# Nanobody mutants against a *Staphylococcus caprae* ketopantoate reductase family protein

Target: MQKALSPIGGISISENLPGTKWAKLIINSAFSGMSAATGGTYGDVVDNDTGAKAALYAINEVINVGKSAGIEFVSLSVLDYKYFEEITNVEKQIDEMREMIKHSRSLEASMLQDLQKQRPTEIDYINGIVTKLGKENNVNTPVNDLIVEIVSDAQNQKTVPDFNESIEKFKSVVE

Starting nanobody (numbered sequentially, not by an antibody scheme): QVQLVESGGGLVQPGRSLRLSCAASGYTISDLVIAWYRQAPGKQRELVASIWEDFPTIYADSVKGRFTISRDNGKNTVYLQMNSLKPEDTAVYYCNVEGTDYWGQGTQVTVSS

The predicted pose of the binder on its target:
């Protein structure tokens, strides 16, 4: 019976591109977003205690929003989202996050480079997707909200965020 | 529906180079994480390299410094430049959309004197 070759049936062909794209969005929102919002590299962010907590919480917010929107997350070779589904041991989970980006520490996100070149960023299509869906699904996204605020203001003013000033702002959302 | 087609494999002598291509259709690769895997006879499939936007490329330790993954979004294609090939690199090379079962059919690379 040919039913096994249809989209519904016994032959499994993965159609979960949303899960793959949202797994990528975890990395982009947390690290590309924090890099742009602080003006620092991925390493600068995770080596600062406040920056590392903010990145960890941003990861968790993306996962929570994605789940509320019906996304079935998948793990990527660089990212097993399951490690970050619940914040249970901040120090250990920060260490795992640092290990995840150990080869990326000098990276400046493309949005940071856009700010440096005074070009429009993709903030609305990265962190903005998370904050919009969070609002629609009643999921709080305080770290992602602040990332959008800082990057959008910098984009509009044609500036680059100062690392220490941004870190002070993030203290209010990592409690 | 994403389709992936690998090409560029062949038989080469140790120390030579090959360039593999993975042409994608049905979706744009800029939104995806694309990886090269390889499988030698009797061995498990292993990650060789992966590429995505806004994250550095990842390489297996055994290929660092010799292989380079790259992409051309205009051609919707990912490349694997393989330099200084060794007999240990002999395998079928597959490209894959990470997190899915979208795999190409593979291209054979044989490194032999």
């Amino acid at each position: 019976m040919q039913k096994a070759l249809s989209p519904i049936g016994g032959i499994s062909i993965s159609e979960n591109l949303p899960g793959t794209k949202w797994a990528k969005l975890i990395i982009n929102s947390a690290f590309s977003g924090m890099s742009a919002a602080t003006g620092g590299t991925y390493g600068d962010v995770v080596d600062n205690d406040t920056g590392a907590k903010a990145a960890l919480y941003a990861i968790n917010e993306v996962i929570n929003v994605g789940k509320s929107a019906g996304i079935e997350f998948v793990s990527l070779s660089v990212l097993d989202y399951k490690y970050f589904e619940e914040i249970t041991n901040v120090e250990k989970q920060i260490d795992e996050m640092r290990e995840m980006i150990k080869h990326s520490r000098s990276l400046e996100a493309s949005m940071l480079q856009d700010l440096q070149k005074q070009r429009p960023t993709e903030i609305d299509y990265i962190n903005g997707i998370v904050t919009k869906l969070g609002k629609e699904n009643n999921v709080n996204t305080p770290v992602n909200d602040l990332i959008v605020e800082i990057v959008s203001d910098a984009q509009n003013q044609k500036t680059v965020p100062d690392f220490n000033e941004s870190i002070e702002k993030f203290k209010s959302v990592v409690e | 529906q994403v389709q992936l087609v690998e090409s560029g494999g062949g038989l080469v002598q140790p120390g030579r180079s090959l360039r593999l291509s993975c042409a994608a259709s049905g979706y744009t690769i800029s939104d995806l994480v694309i990886a090269w895997y390889r499988q030698a006879p009797g061995k498990q499939r292993e990650l060789v390299a992966s590429i995505w936007e806004d994250f550095p490329t990842i390489y297996a330790d055994s290929v660092k410094g010799r292989f380079t993954i790259s992409r051309d979004n205009g051609k919707n294609t990912v490349y694997l430049q393989m330099n200084s090939l060794k007999p240990e690199d002999t395998a079928v090379y597959y490209c894959n959309v990470e997190g899915t079962d979208y795999w190409g059919q593979g291209t054979q690379v044989t490194v032999s004197s």

The structures and binding outcomes discussed here are all computational predictions, not measurements.

## 1. Trp52Ile + Glu98Ile

In the starting design, the current lead, Trp52 of CDR2 rests against target Lys24, Ile27, Leu76 and Val78, while Glu98 of CDR3 hydrogen-bonds to target Thr20 and Ser77. The double mutant is a predicted regression. It has no reliable docked position, perhaps because isoleucine offers neither tryptophan's broad surface nor glutamate's polar side chain.

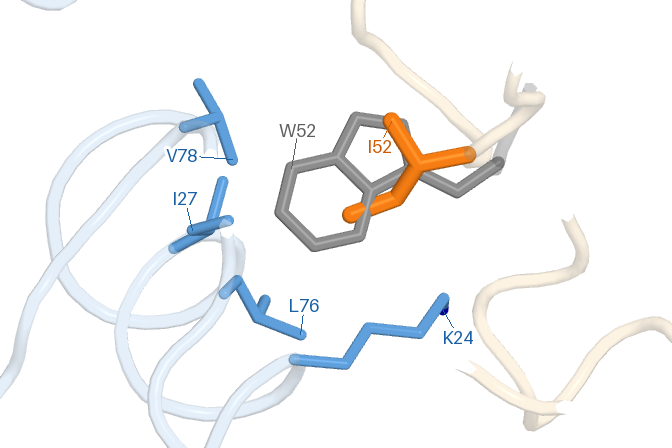
Trp52Ile near target Lys24, Ile27, Leu76 and Val78, with the old side chain gray, the new one orange and target residues blue. Each close-up shows one of several predicted models, with close polar atoms joined by dashes; the description keeps to bonds found in a majority of the models.

## 2. Tyr27His + Pro56Leu

Tyr27 of CDR1 touches target Leu17 and hydrogen-bonds to Lys21; Pro56 of CDR2 meets target Ser104 and Leu107. Predicted binding stays put, and the lead is retained. In a shifted pose, His27 keeps the Lys21 bond while Leu56 only grazes the target. Contacts gained and lost elsewhere may balance out.

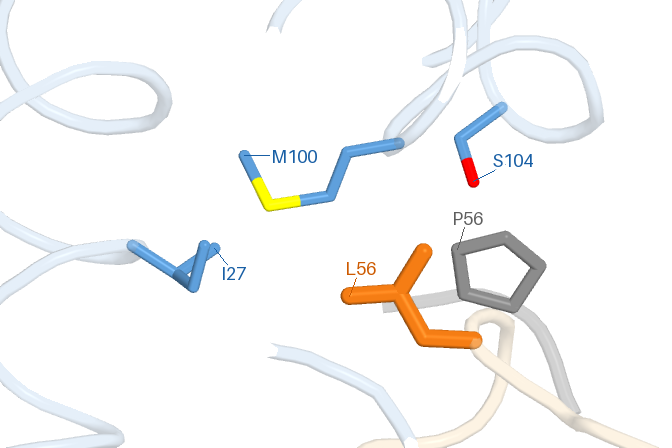
Pro56Leu near target Ile27, Met100 and Ser104, with the old binder overlaid on the new pose.

## 3. Tyr27Glu + Thr100Asn

The Tyr27 contacts with target Leu17 and Lys21 are now altered alongside CDR3's Thr100, which brushes target Ser14, Leu17 and Thr20. Modelled binding is judged better, and this mutant becomes the current lead. Glu27 forms a salt bridge with Lys21, and Asn100 hydrogen-bonds to the backbone of target Ile13. The pose shifts, pairing the backbones of framework Leu4 and target Ser12. Charge complementarity and bonding along this target strand may both contribute.

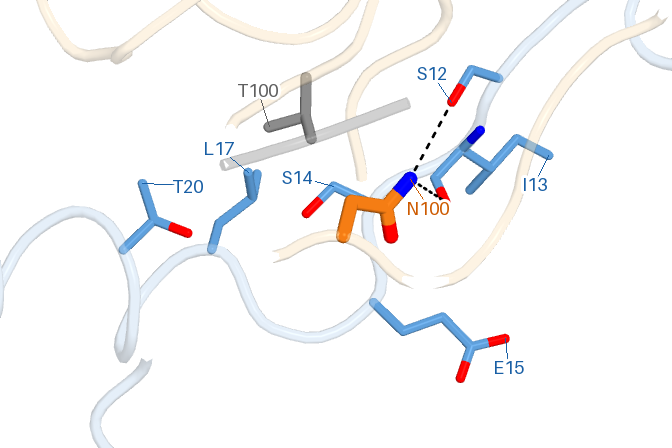
Thr100Asn beside target Ser12, Ile13, Ser14 and Glu15.

## 4. Phe55Met + Asn96His

Phe55 of CDR2 lies against the target's hydrophobic Ile27, Val78 and Ile101, and Asn96 of CDR3 hydrogen-bonds to target Ser12. A loss in affinity is expected. No dependable pose emerges; flexible methionine may fill the patch less well, or histidine may miss the serine.

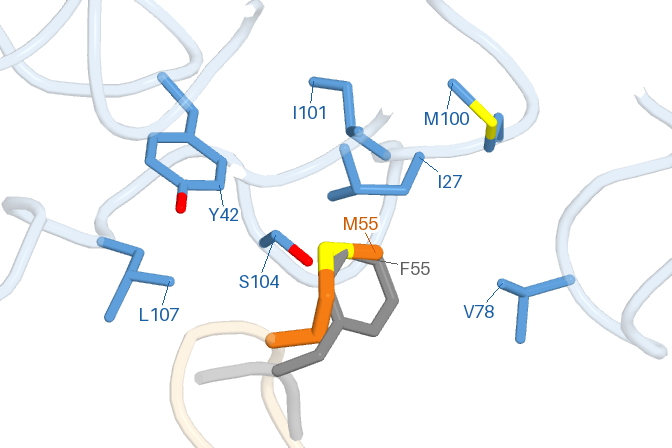
Phe55Met near target Ile27, Val78 and Ile101.

## 5. Trp52Tyr + Asp54Ser + Ile58Phe

All three sites lie in CDR2. Trp52 covers target Lys24, Ile27, Leu76 and Val78, Asp54 skims Asn28, Tyr42, Leu107 and Ser110, and Ile58 touches Val78. The prediction is a large loss in affinity. The binder cannot be placed with confidence, so the contacts do not reveal which mutation is responsible.

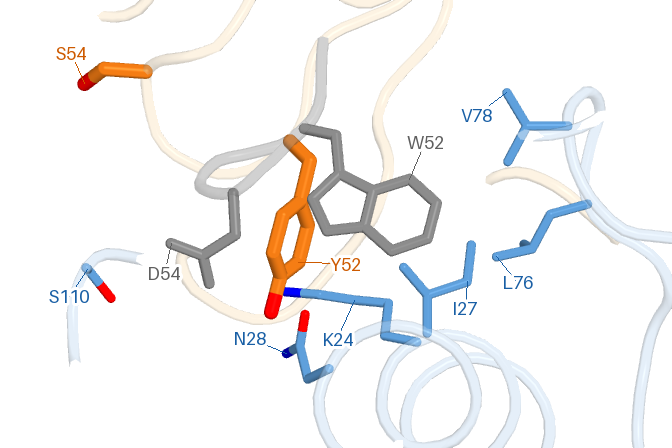
Trp52Tyr and Asp54Ser overlaid on the earlier pose, near target Lys24, Ile27, Asn28 and Ser110.

## 6. Glu98Ile + Asn100Asp

Glu98 hydrogen-bonds to both the backbone and side chain of target Ser77, and Asn100 to the backbone of target Ile13. The model leaves affinity far lower than before, with no credible pose. Isoleucine's side chain cannot hydrogen-bond and aspartate lacks asparagine's amide donor, so two polar anchors may be lost together.

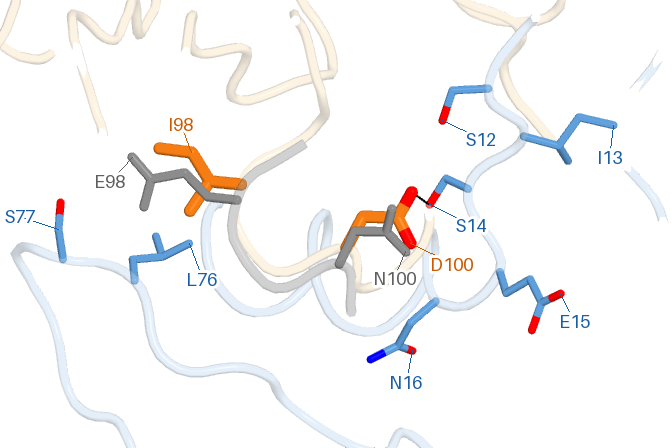
Glu98Ile and Asn100Asp with target Ile13, Ser14, Leu76 and Ser77.

## 7. Glu98Val + Gly99Phe

Glu98, the partner of target Ser77, is replaced together with Gly99, which lightly contacts target Val74 and Ser75. The result is a severe predicted regression, and the docking is uncertain. Valine gives up the side-chain hydrogen bonds, and phenylalanine may crowd a CDR3 turn that relies on glycine's flexibility.

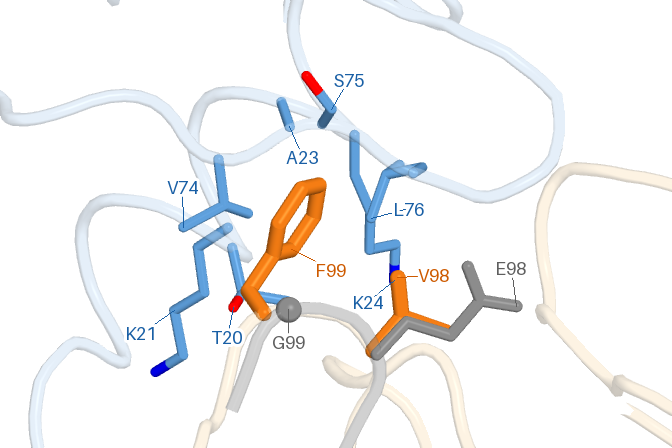
Gly99Phe and Glu98Val overlaid on the earlier pose, near target Thr20, Val74, Ser75 and Leu76.

## 8. Phe55Arg + Val97Leu + Gly99Tyr

Phe55 occupies the target's Ile27, Val78 and Ile101 patch, Val97 of CDR3 touches target Thr20, and Gly99 sits by Val74 and Ser75. Predicted binding falls steeply, and no pose is trustworthy. A charge on a hydrophobic patch and extra bulk in CDR3 are both plausible causes.

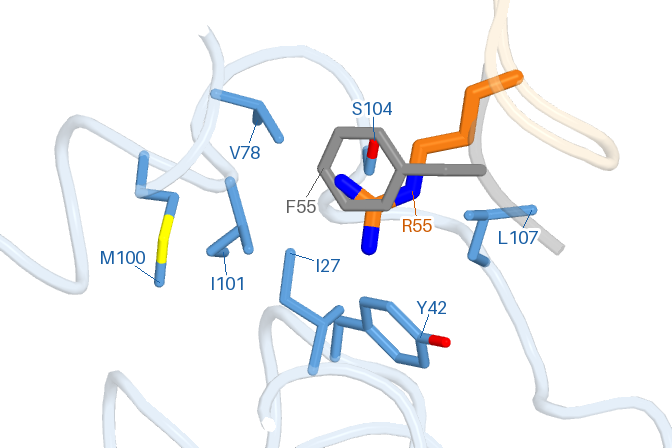
Phe55Arg near target Ile27, Val78, Met100 and Ile101.

## 9. Glu27Met + Gly99Val

Glu27 touches target Leu17 and pairs with Lys21, while Gly99 just reaches target Val74 and Ser75. Computed binding is judged much worse, without a settled pose. Methionine cannot form the salt bridge, but uncharged residues docked at position 27 earlier, which directs suspicion toward the loss of glycine.

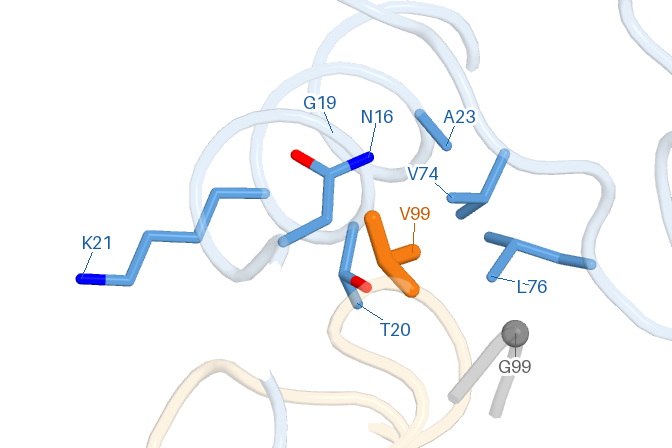
Gly99Val overlaid on the earlier pose, near target Thr20, Val74 and Leu76.

## 10. Glu98Lys + Gly99Asn + Asn100His

These consecutive CDR3 residues respectively bond to target Ser77, graze Val74 and Ser75, and bond to Ile13. A large loss in affinity is likely, according to the prediction. No convincing complex forms. Reversing a charge while replacing both neighbours may disrupt the loop's fit, though the effects cannot be separated.

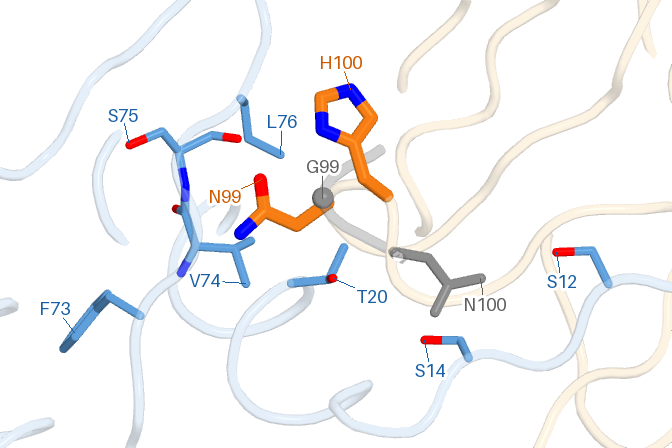
Asn100His and Gly99Asn overlaid on the earlier pose, near target Ser12, Ser14, Val74 and Ser75.

## 11. Asp31Trp + Ser50Leu

Asp31 of CDR1 makes only glancing contact with target Lys21 and Lys24, as does Ser50 of CDR2 with target Ser77. Predicted affinity is essentially unchanged, and the lead remains Tyr27Glu + Thr100Asn. Trp31 reaches target Tyr125, Leu50 stays marginal, and binder Val2 loses target Leu17. Both sites seem peripheral enough in this pose to accept bulk without benefit.

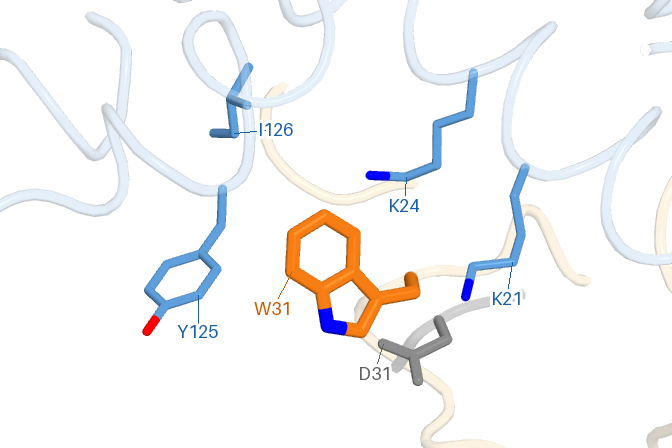
Asp31Trp with target Lys21, Lys24, Tyr125 and Ile126.

## 12. Glu27Tyr + Val33Phe

Glu27, which pairs with target Lys21, reverts to tyrosine, and CDR1's Val33, which touches target Lys24, is enlarged. The model puts affinity below the lead's and finds no secure pose. Tyrosine cannot make the salt bridge, and Phe33 may compete with binder Trp52 for space near Lys24.

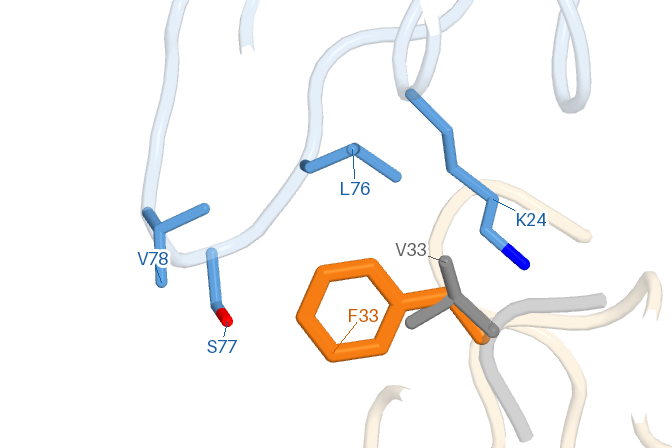
Val33Phe near target Lys24, Leu76, Ser77 and Val78.

## 13. Glu27Tyr + Val33Phe + Trp52Phe

The same two mutations, at the contacts with target Lys21 and Lys24, are joined by a smaller ring in place of Trp52, which spans target Lys24, Ile27, Leu76 and Val78. This too is a predicted regression. A defined, shifted pose does appear, with Phe33 against target Ala23, Lys24, Ile27 and Leu76. Since only Trp52Phe distinguishes this mutant from the previous one, it may relieve crowding, but the salt bridge is still absent.

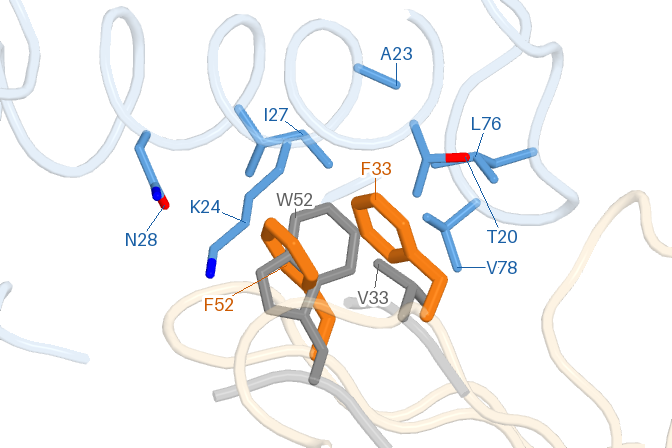
Trp52Phe and Val33Phe near target Ala23, Lys24, Ile27 and Leu76.

## 14. Val33Phe + Asn100Asp

Val33 contacts target Lys24, while Asn100 bonds to the backbone of target Ile13 and touches Ser14. Modelled binding goes down. Phe33 takes over target Leu76 from binder Trp52, again suggesting competition. Asp100 stays against Ser14 but loses the Ile13 bond, as would be expected if that bond needs an amide donor.

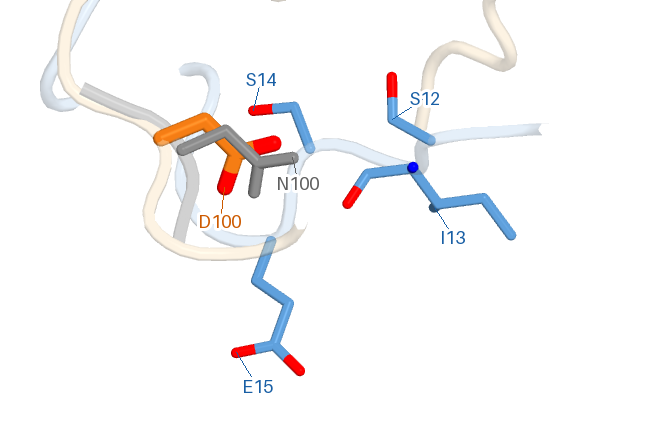
Asn100Asp beside target Ser12, Ile13, Ser14 and Glu15.

## 15. Trp52Phe + Phe55Ile

Both CDR2 aromatics contact target Ile27 and Val78, with Trp52 also reaching Lys24 and Leu76, and Phe55 reaching Ile101. Predicted binding is judged better, making this the current lead. Phe52 keeps only Lys24 and Ile27, and Ile55 has no persistent contact, but binder Glu53 gains a salt bridge with target Lys24. Less bulk may let the loop form that charge pair.

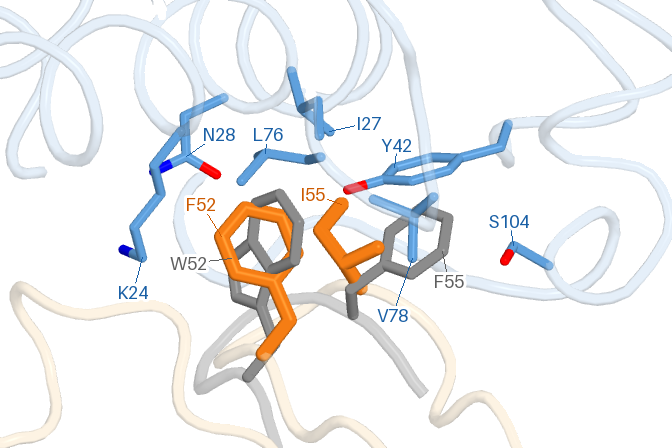
Trp52Phe and Phe55Ile near target Lys24, Ile27, Leu76 and Val78.

## 16. Leu32Tyr + Asp54Lys + Val97Pro

In the new lead, CDR1's Leu32 brushes target Leu17 and Lys24, Asp54 has no lasting contact, and Val97 touches target Thr20. A large drop in affinity is expected. Tyr32 merely grazes Thr20, and neither Lys54 nor Pro97 engages the target consistently. The pose shifts, breaking backbone bonds from framework Leu4 and Glu6 to target Ser12 and Gly10. Proline may distort the base of CDR3, although it is not tested alone.

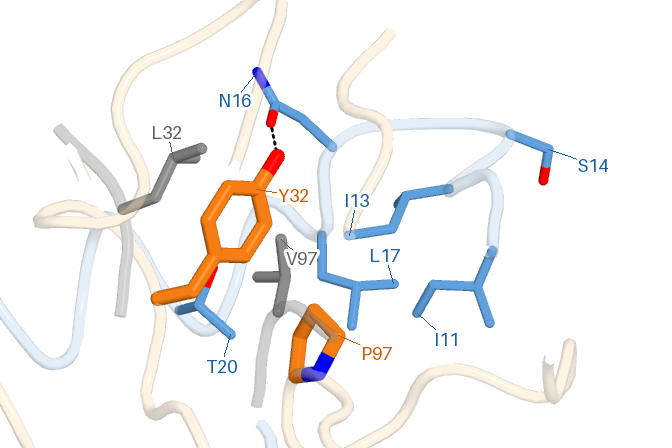
Leu32Tyr and Val97Pro near target Ile13, Ser14, Leu17 and Thr20.

## 17. Phe52Trp + Pro56Glu + Tyr102Arg

Phe52 meets target Lys24 and Ile27, Pro56 has no stable partner, and Tyr102 of CDR3 hydrogen-bonds to target Glu15. Computed affinity falls sharply. Yet Trp52 regains target Val78, Glu56 bonds to Ser104, and Arg102 forms a salt bridge with Glu15. Framework Glu6 loses its hold on target Gly10, but the contacts do not readily explain so large a decline.

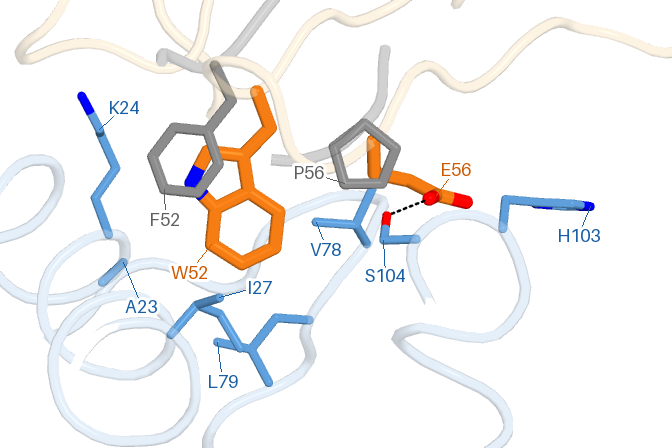
Phe52Trp and Pro56Glu near target Lys24, Ile27, Val78, His103 and Ser104.

## 18. Ser30Thr + Phe52Gly + Glu53Asp

All three residues engage target Lys24: CDR1's Ser30 through a backbone hydrogen bond, Phe52 by packing that extends to Ile27, and Glu53 through a salt bridge. The model places affinity far higher than before, and the mutant becomes the current lead. Thr30 and Gly52 scarcely contact Lys24, while Asp53 makes backbone hydrogen bonds with target Lys24 and Asn28. Binder Asp31 and Leu32 now settle against target Lys21, though the Glu6 bond to target Gly10 is lost. Removing the ring may let both loops sit closer to the helix, but no mutation is isolated.

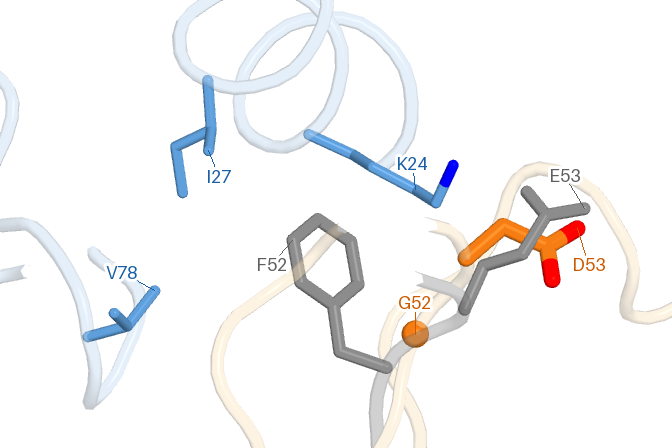
Glu53Asp and Phe52Gly near target Lys24, Ile27 and Val78.

## The best design and what the target favors

The best design is mutant 18, which carries Tyr27Glu + Ser30Thr + Trp52Gly + Glu53Asp + Phe55Ile + Thr100Asn relative to the start. It has a confidently modelled interface and is predicted to bind far better than the starting nanobody.

Final sequence: QVQLVESGGGLVQPGRSLRLSCAASGETITDLVIAWYRQAPGKQRELVASIGDDIPTIYADSVKGRFTISRDNGKNTVYLQMNSLKPEDTAVYYCNVEGNDYWGQGTQVTVSS

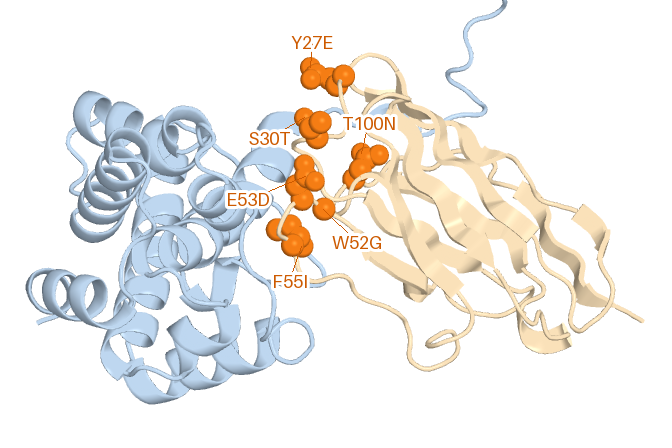
The final complex, with the target pale blue, the binder pale orange and side chains that differ from the start as orange spheres.

The predictions favor a binder that follows the target's Ser12 to Ser14 strand, with backbone pairing from framework Val2 and Leu4 and amide side chains at 96 and 100. Along the nearby helix, they favor an acid at 27 for target Lys21, and aliphatic Leu32 and Val33 against target Leu17, Lys21 and Lys24.

In CDR2, the preferred combination is compact: glycine at 52, aspartate at 53 by target Lys24 and Asn28, and aspartate at 54 bonding to target Tyr42 and Ser110. Ile55, Pro56 and Ile58 supply hydrophobic cover around target Val78. In CDR3, the predictions favor keeping Glu98 for target Ser77, with glycine beside it at 99.

The changes to avoid are replacing Glu98, Gly99 or Asn100 and placing phenylalanine at 33, since each appears only in mutants with poorer predicted binding. Every mutation was tested in combination, so these preferences remain inferences. Overall, the predictions favor close fit and well-placed polar groups over added bulk.